Substitutions in an antibody Fv directed at a bacterial transposase domain

The target is a bacterial transposase helix-turn-helix domain-containing protein, or one domain of it: MTYQKVKDLTNQEFKRLCGVRIETFTQMVKLVEENEKQKTKTGRPSKLSLENQVLMTLEYLREYRTYFHIGQHWGLNESTVYRIIRVYRKYFN

The starting Fv, numbered sequentially along each chain, is: VH: QITLKESGPTLVKPTQTLTLTCTVSGFSLTKYNVNWIRQPPGKALEWLGVIQIFGIITYNAAFMSRLTITKDNSKNQVVLTMNNMDPVDTATYYCARVNDKGPSLAFGYWGQGTLVTVSS VL: DIQMTQSPSSLSASVGDRVTITCKASQDIYYPVAWYQQKPGKAPKLLIYDASNRYTGVPDRFSGSGYGTDFTFTISSLQPEDIATYFCQQDFGRLLTFGQGTKLEIK

Backbone model:
């Protein structure tokens, strides 16, 4: 479930798949953008877009899935999934 | 100065509903989550759950059927409601906020705690 | 669920001694372990986060280490004010869990 696949859904379809309304998702992405602007130059860039990082975090929070399961779904190592989700768990969880 | 303070009844009868309020100051509930954690006498801390800044709630599955967490951002209050209290639920109840150091979910800020006794 | 098994359950040491407490995670959690000090009737106080980082205002005698499943908390030179219960906490899993604690006493 990537952002490219869900970006054009209706609000009802988006909520059924992602667990939050499009407006809430947009606020989550905006929060992530604010935090990324405040990062020092020592911060490592993510390979995932901000929208995909939020979607992956929503999958973790909503679906009660393990980091390993999410990693198989997104094509990422479990440790990479953990490190991405951990950043957003502090705000979303 | 960041503070959290738990308030509510200290004695509850079995089967009754517990309601505790955490009042916070020095930070905004629109920016930081508040967690509920309890400690039975002489036992380990137990994380109960958290309400997020977007209103998403995560519960400890062991309490999920009888636990509700709500908040009012404008009043700086987070409310814990736990149904069907039992003597084993006797504990000190804390509200807590995560520290400001990176992505760690370690708790840097705690209320003083309130002891809730459940007995006939 | 990730269990944190702490040892020893109690420990008696003299002022100036080096004190070591361990936590073992029931699975590989990499490094997100915190250590707390709790005195009777008080809320916990955060000492160490992410296995090895001292929290703000924590004296240099407190340190932590570990990766994977085995984590260690050390007081390099025990002081009288260090009498407390110490416990670990993991934040890798969805359910945040705590060790049972180690009660530290002065001989």
């Amino acid at each position: 479930m990537t952002y490219q696949k869900v970006k054009d859904l209706t609000n009802q379809e988006f909520k059924r798949l992602c667990g939050v309304r499009i407006e809430t998702f947009t606020q989550m992405v905006k929060l992530v953008e604010e935090n990324e602007k405040q990062k020092t130059k020592t911060g490592r860039p993510s390979k995932l877009s901000l929208e995909n990082q939020v979607l992956m975090t929503l999958e973790y929070l909503r679906e009660y899935r393990t980091y390993f399961h999410i990693g198989q779904h997104w094509g990422l190592n479990e440790s990479t999934v953990y490190r991405i989700i951990r950043v957003y768990r502090k705000y979303f969880n | 100065q960041i503070t959290l303070k738990e308030s509510g009844p200290t004695l509850v009868k079995p089967t009754q509903t517990l309601t505790l309020t955490c009042t916070v100051s020095g930070f905004s509930l629109t920016k930081y989550n508040v967690n509920w954690i309890r400690q039975p006498p002489g036992k380990a801390l137990e994380w109960l759950g958290v309400i997020q800044i977007f209103g998403i709630i995560t519960y400890n599955a062991a309490f999920m059927s009888r636990l509700t967490i709500t908040k009012d951002n404008s009043k700086n209050q987070v409310v814990l409601t736990m149904n069907n209290m039992d003597p084993v639920d006797t504990a000190t109840y804390y509200c807590a906020r995560v520290n400001d150091k990176g992505p760690s979910l370690a708790f840097g800020y705690w209320g003083q705690g309130t002891l809730v006794t459940v007995s006939s | 669920d990730i269990q944190m098994t702490q040892s020893p359950s109690s420990l008696s040491a003299s002022v100036g001694d080096r004190v070591t407490i361990t936590c073992k995670a029931s699975q590989d959690i990499y490094y997100p372990v915190a250590w707390y000090q709790q005195k009777p009737g008080k809320a916990p106080k955060l000492l160490i986060y992410d296995a090895s980082n001292r929290y703000t205002g924590v004296p240099d005698r407190f340190s932590g280490s570990g990766y994977g499943t085995d984590f260690t908390f050390t007081i390099s030179s025990l002081q009288p004010e260090d009498i407390a219960t110490y416990f670990c906490q993991q934040d890798f899993g969805r359910l945040l869990t705590f060790g049972q604690g180690t009660k530290l006493e002065i001989k």

All structures and effects described here are computed predictions, plausible but untested by experiment.

The first candidate has tyrosine in place of heavy-chain Gln52 and serine in place of heavy-chain Thr58, and the modelled interaction gets stronger. In CDR-H2, the tyrosine keeps glutamine's contacts with target Phe92 and Asn93 and also reaches Leu61, a hydrophobic neighbour suited to its ring. Neither residue at position 58 makes a lasting contact. Hydrogen bonds appear between heavy-chain Asn35 and target Asn93, and between the backbones of heavy-chain Ile53 and target Phe92. Both substitutions enter the parent sequence, on which subsequent candidates are built and judged.

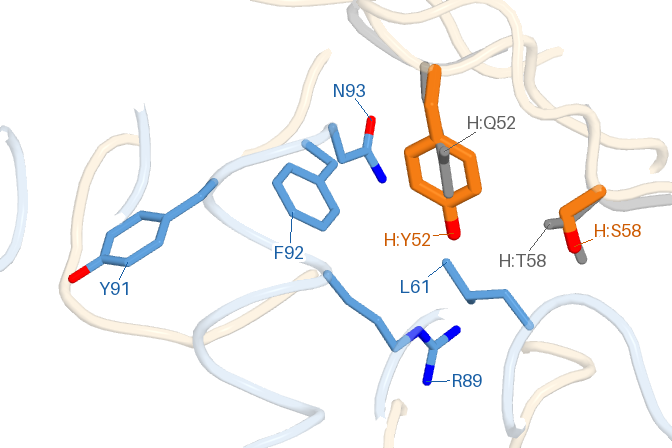
Heavy-chain Gln52 and Thr58 (gray) become tyrosine and serine (orange), shown with target Leu61, Phe92 and Asn93 (blue). Each close-up shows one of several predicted models, with close polar atoms joined by dashes; only those that persist from model to model count as bonds in the text.

Glycine in place of heavy-chain Asn33, with valine in place of heavy-chain Ile53, is expected to help. Position 33 in CDR-H1 still only grazes target Phe92 and Asn93, and valine holds Phe92 as isoleucine does. Heavy-chain Leu105 gains target Asn93 while light-chain Pro32 slips from target Tyr82, an exchange that does not clearly explain the improvement. Both substitutions are carried forward.

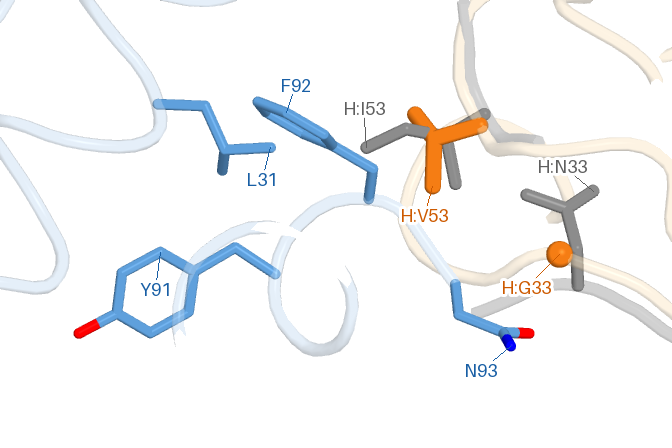
Valine and glycine replace heavy-chain Ile53 and Asn33, near target Phe92 and Asn93.

With aspartate in place of heavy-chain Gly55 and glutamate in place of light-chain Asp91, the prediction is essentially unchanged. Position 55 stays clear of the target, and the longer acid in CDR-L3 preserves the salt bridge to target Arg86. The parent sequence stands.

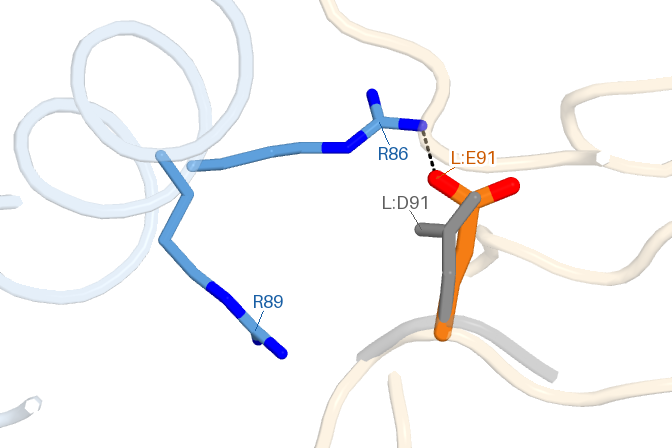
Glutamate replaces light-chain Asp91, beside target Arg86 and Arg89.

Isoleucine in place of heavy-chain Val50 and serine in place of light-chain Asp91 are expected to hurt, and are not kept. Isoleucine sits more closely against target Asn93, but neutral serine gives up the salt bridge to target Arg86, and light-chain Asp50 loses its own. A new hydrogen bond from light-chain Tyr31 to that arginine is probably poor compensation.

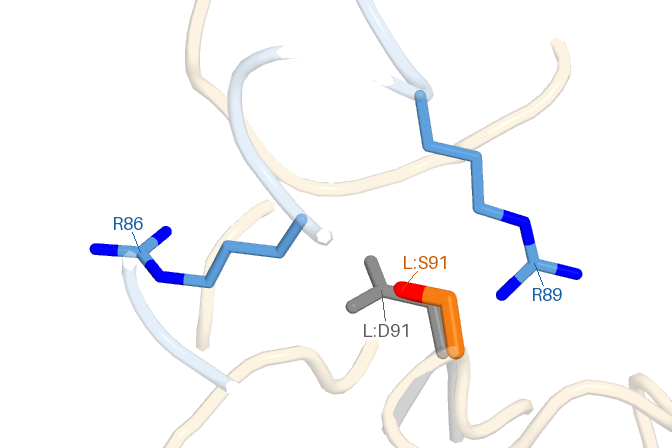
Serine replaces light-chain Asp91, beside target Arg86 and Arg89.

Given isoleucine in place of heavy-chain Tyr52 and serine in place of heavy-chain Val98, the modelled interaction gets weaker. Tyrosine spans target Leu61, Arg89, Phe92 and Asn93, whereas isoleucine reaches only Phe92. In CDR-H3, serine merely brushes target Lys90 and Asn93, against which valine rests. Both smaller residues surrender packing, so either could be responsible.

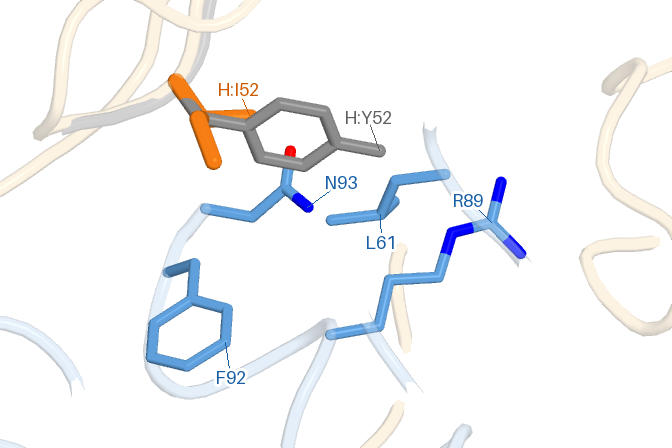
Isoleucine replaces heavy-chain Tyr52, among target Leu61, Arg89, Phe92 and Asn93.

Histidine in place of heavy-chain Asn99 and asparagine in place of heavy-chain Pro103 make little predicted difference. Position 99 bonds to target Lys90 through its backbone, which histidine also supplies, and asparagine takes over proline's contacts with target Arg86 and Val87. Neither is adopted.

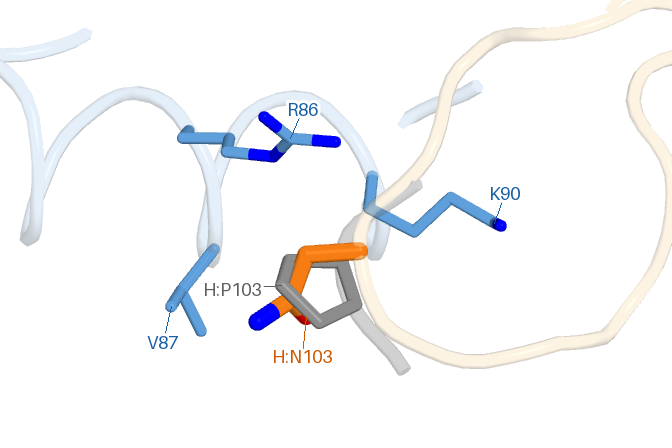
Asparagine replaces heavy-chain Pro103, near target Arg86, Val87 and Lys90.

The next candidate, with glutamate in place of heavy-chain Asn99 and isoleucine in place of light-chain Pro32, weakens the modelled interaction. The backbone bond to target Lys90 survives, and isoleucine in CDR-L1 presses against target Arg86, which proline only skims. Heavy-chain Pro103, however, loses target Val87. A bulky hydrophobic group may be a poor neighbour for the arginine, although the glutamate could also contribute.

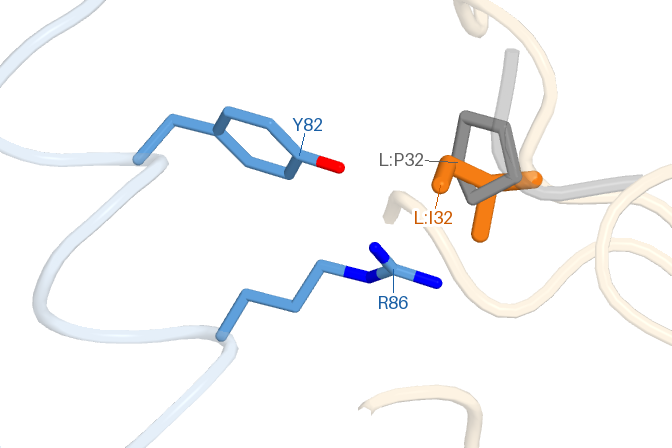
Isoleucine replaces light-chain Pro32, beside target Tyr82 and Arg86.

Glutamine in place of heavy-chain Gly33, with tyrosine in place of heavy-chain Phe54, is expected to hurt considerably. Glutamine moves up against target Asn93. Tyrosine retains target Thr24, Gln27 and Met28 but loses Leu31 and Phe92. Its hydroxyl may be unwelcome in this largely hydrophobic patch, or the glutamine may crowd the end of the target chain.

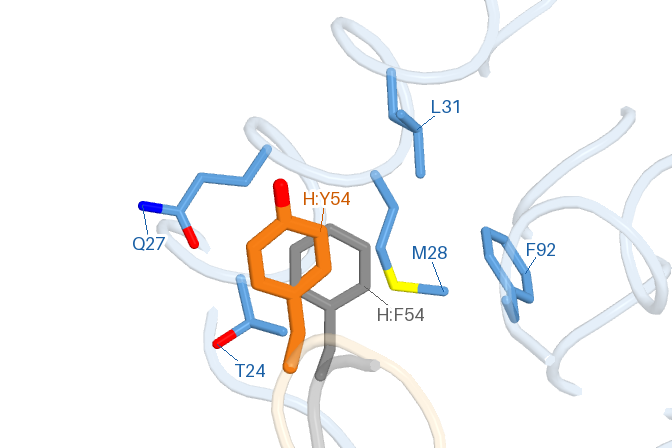
Tyrosine replaces heavy-chain Phe54, shown with target Thr24, Gln27, Met28, Leu31 and Phe92.

With histidine in place of heavy-chain Gly33 and glutamine in place of light-chain Arg94, the modelled interaction gets much weaker. Histidine lies against target Asn93, whose hydrogen bond with heavy-chain Asn35 disappears, again suggesting crowding. Glutamine keeps arginine's contacts with target Tyr60 and Tyr64 and adds Leu61, but forfeits the hydrogen bond to the backbone of target Arg65.

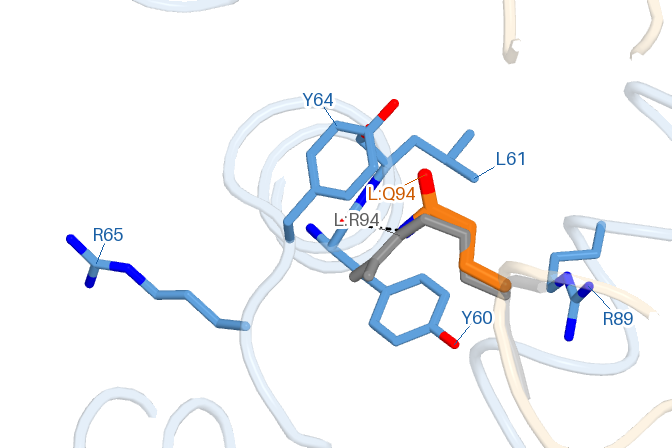
Glutamine replaces light-chain Arg94, near target Tyr60, Leu61, Tyr64 and Arg65.

Isoleucine in place of heavy-chain Ser104 and aspartate in place of light-chain Arg94 are expected to hurt badly. Position 104 loses its backbone bond to target Lys90. Aspartate scarcely reaches target Tyr60 and Tyr64 and makes none of arginine's hydrogen bonds, perhaps being too short and polar to cover those rings. Nearby, light-chain Asp91 switches its salt bridge from target Arg86 to Arg89, so both CDR3 loops appear disturbed.

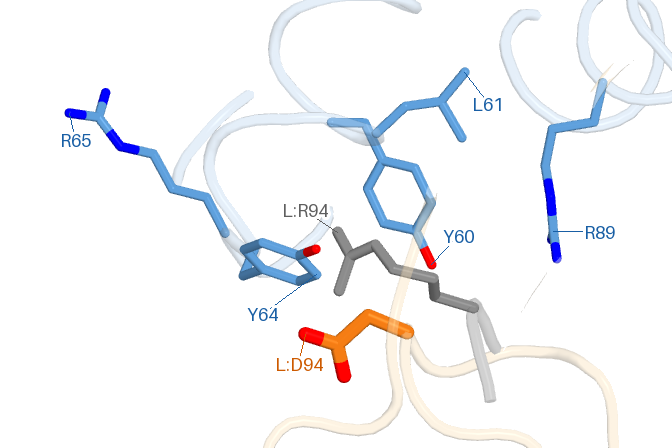
Aspartate replaces light-chain Arg94, near target Tyr60, Tyr64, Arg65 and Arg89.

Isoleucine in place of both heavy-chain Ser58 and light-chain Gly93 leaves the modelled interaction about level. The former settles against target Leu61, while the latter loses glycine's backbone bond to target Arg89. That arginine gains a salt bridge from light-chain Asp91 and a backbone bond from light-chain Phe92, which may offset the loss. The parent sequence is retained.

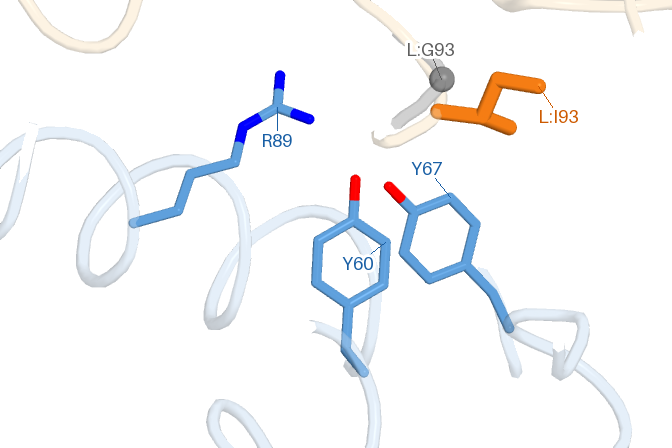
Isoleucine replaces light-chain Gly93, beside target Tyr60, Tyr67 and Arg89.

Serine in place of heavy-chain Asn35, with tryptophan in place of light-chain Tyr30, makes the modelled interaction far weaker. Tryptophan keeps target Tyr82 and extends to Ser79, but the shorter serine loses the hydrogen bond to target Asn93. CDR-H2 contacts also shift, with heavy-chain Tyr52, Phe54 and Ile56 leaving target Phe92, Gln27 and Met28, respectively. The asparagine may therefore help to position the target.

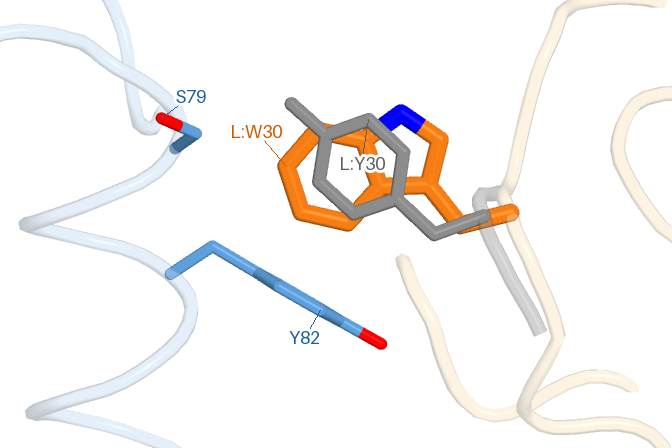
Tryptophan replaces light-chain Tyr30, beside target Ser79 and Tyr82.

Alanine in place of heavy-chain Asn35 and threonine in place of heavy-chain Leu105 are expected to hurt greatly. Threonine trades leucine's packing against target Arg89, Lys90 and Asn93 for a hydrogen bond to Arg89. Alanine cannot hold target Asn93, which bonds instead to the CDR-H1 backbone, and heavy-chain Tyr52 and Val53 release target Phe92. The recurring pattern implicates the loss of Asn35, though neither candidate isolates it.

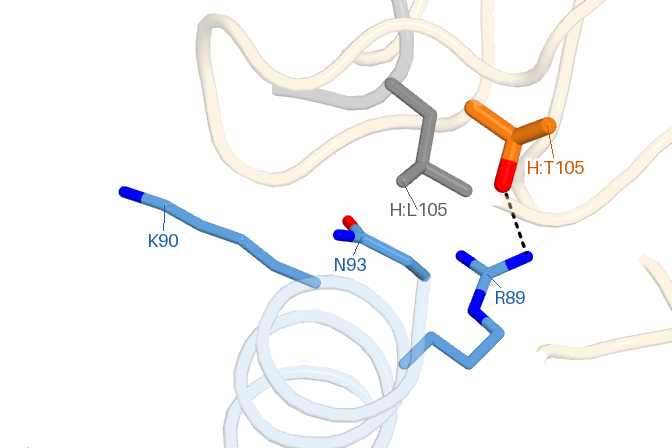
Threonine replaces heavy-chain Leu105, near target Arg89, Lys90 and Asn93.

Tyrosine in place of both heavy-chain Asn99 and light-chain Arg94 is predicted to be roughly neutral, and is not adopted. Position 99 keeps its backbone bond to target Lys90. At position 94, arginine's side-chain hydrogen bonds go, but the ring covers target Tyr60, Leu61 and Tyr64, and the backbone bonds to Tyr60 and Arg89. Positive charge thus seems dispensable here.

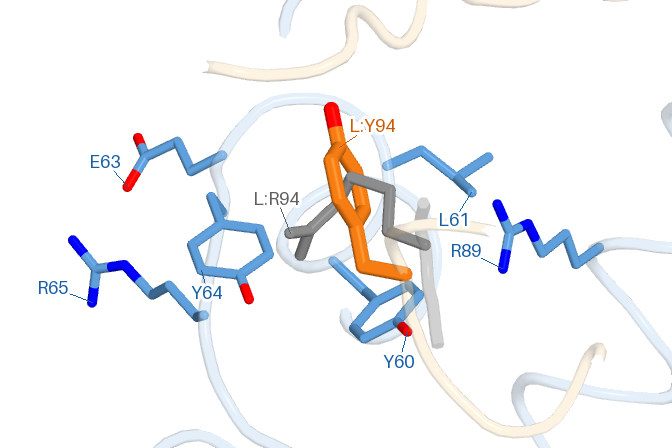
Tyrosine replaces light-chain Arg94, near target Tyr60, Leu61, Tyr64 and Arg89.

With isoleucine in place of heavy-chain Val53 and aspartate in place of light-chain Pro32, the modelled interaction gets stronger. Isoleucine restores the starting residue and meets target Phe92 just as valine does. Where proline makes only glancing contact, aspartate rests against target Tyr82, hydrogen-bonds to it and forms a salt bridge with target Arg86. Light-chain Phe92 also gains a backbone bond to target Arg89. The new polar contacts offer a plausible explanation, although the substitutions are not tested separately. Both join the parent sequence.

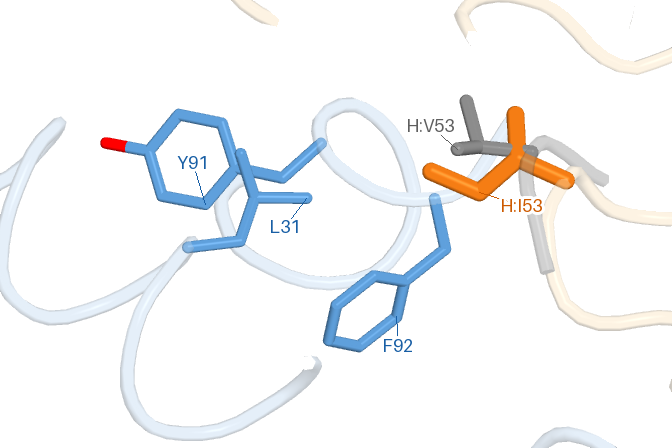
Isoleucine replaces heavy-chain Val53, beside target Leu31, Tyr91 and Phe92.

Glutamine in place of heavy-chain Gly102 and phenylalanine in place of light-chain Arg94 have no appreciable predicted effect. Glutamine exchanges a backbone bond to target Lys90 for packing against Lys90 and Tyr91. Phenylalanine lacks arginine's side-chain bonds to the target backbone but lies across Tyr60, Leu61 and Tyr64. Gains and losses apparently balance, and the parent sequence stays.

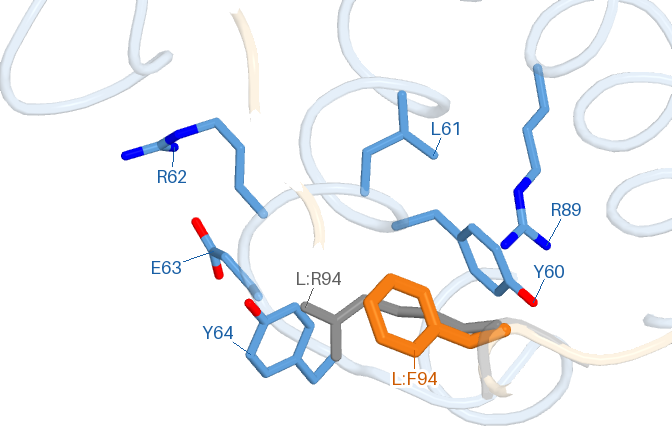
Phenylalanine replaces light-chain Arg94, near target Tyr60, Leu61, Tyr64 and Arg89.

With threonine in place of heavy-chain Asn99 and aspartate in place of heavy-chain Pro103, the modelled interaction holds steady. Threonine maintains the backbone bond to target Lys90, and aspartate touches target Arg86 and Val87 as proline does, without forming a salt bridge. Neither is carried forward.

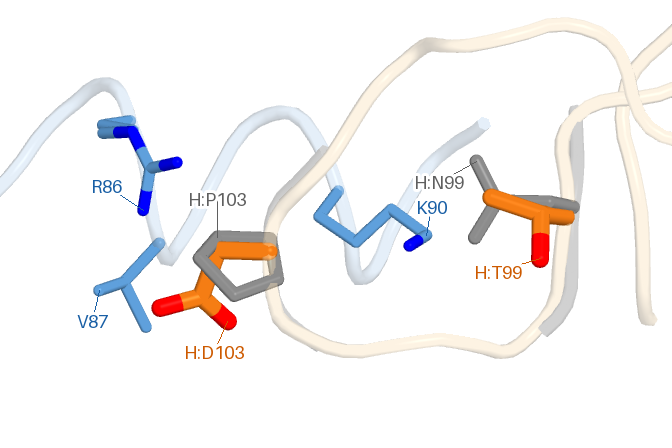
Threonine and aspartate replace heavy-chain Asn99 and Pro103, near target Arg86, Val87 and Lys90.

The best design overall differs from the start by heavy-chain Gly33, Tyr52 and Ser58 and light-chain Asp32. Its interface is confidently modelled, and its predicted interaction is far stronger than that of the starting Fv: VH: QITLKESGPTLVKPTQTLTLTCTVSGFSLTKYGVNWIRQPPGKALEWLGVIYIFGIISYNAAFMSRLTITKDNSKNQVVLTMNNMDPVDTATYYCARVNDKGPSLAFGYWGQGTLVTVSS VL: DIQMTQSPSSLSASVGDRVTITCKASQDIYYDVAWYQQKPGKAPKLLIYDASNRYTGVPDRFSGSGYGTDFTFTISSLQPEDIATYFCQQDFGRLLTFGQGTKLEIK

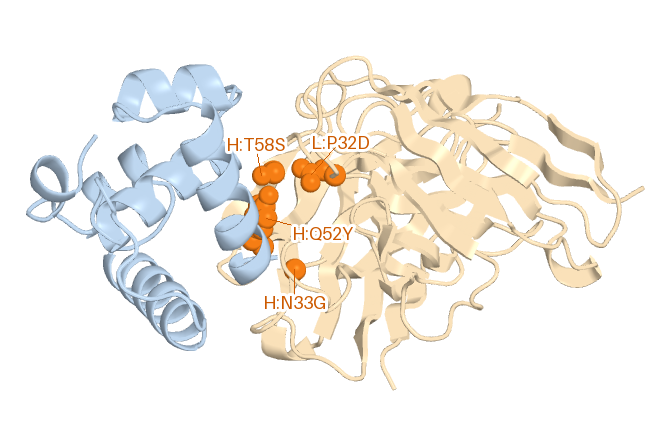
The final complex, with the target pale blue, the binder pale orange and side chains that differ from the start as orange spheres.

In the heavy chain, the predictions favor aromatic and hydrophobic side chains in CDR-H2: Tyr52 across target Leu61, Phe92 and Asn93, isoleucine or valine at 53, Phe54 against target Met28, Leu31 and Phe92, and Ile56 alongside. Around target Asn93 they favor heavy-chain Asn35 as a hydrogen-bond partner, glycine at 33, and nonpolar Val98 and Leu105. Target Lys90 is hydrogen-bonded by the CDR-H3 backbone, and heavy-chain positions 99, 102 and 103 tolerate other side chains.

In the light chain, they favor acidic residues at 32, 50 and 91 around target Arg86, with the first two supplying the final salt bridges. The CDR-L3 backbone holds target Arg89, and position 94 suits arginine or an aromatic ring over target Tyr60 and Tyr64. Although the evidence comes from paired substitutions, the predictions argue against bulk at heavy-chain 33 or 104, smaller residues at heavy-chain 35, 52, 98 or 105, and tyrosine at heavy-chain 54, and in the light chain against isoleucine at 32, serine at 91 and aspartate at 94.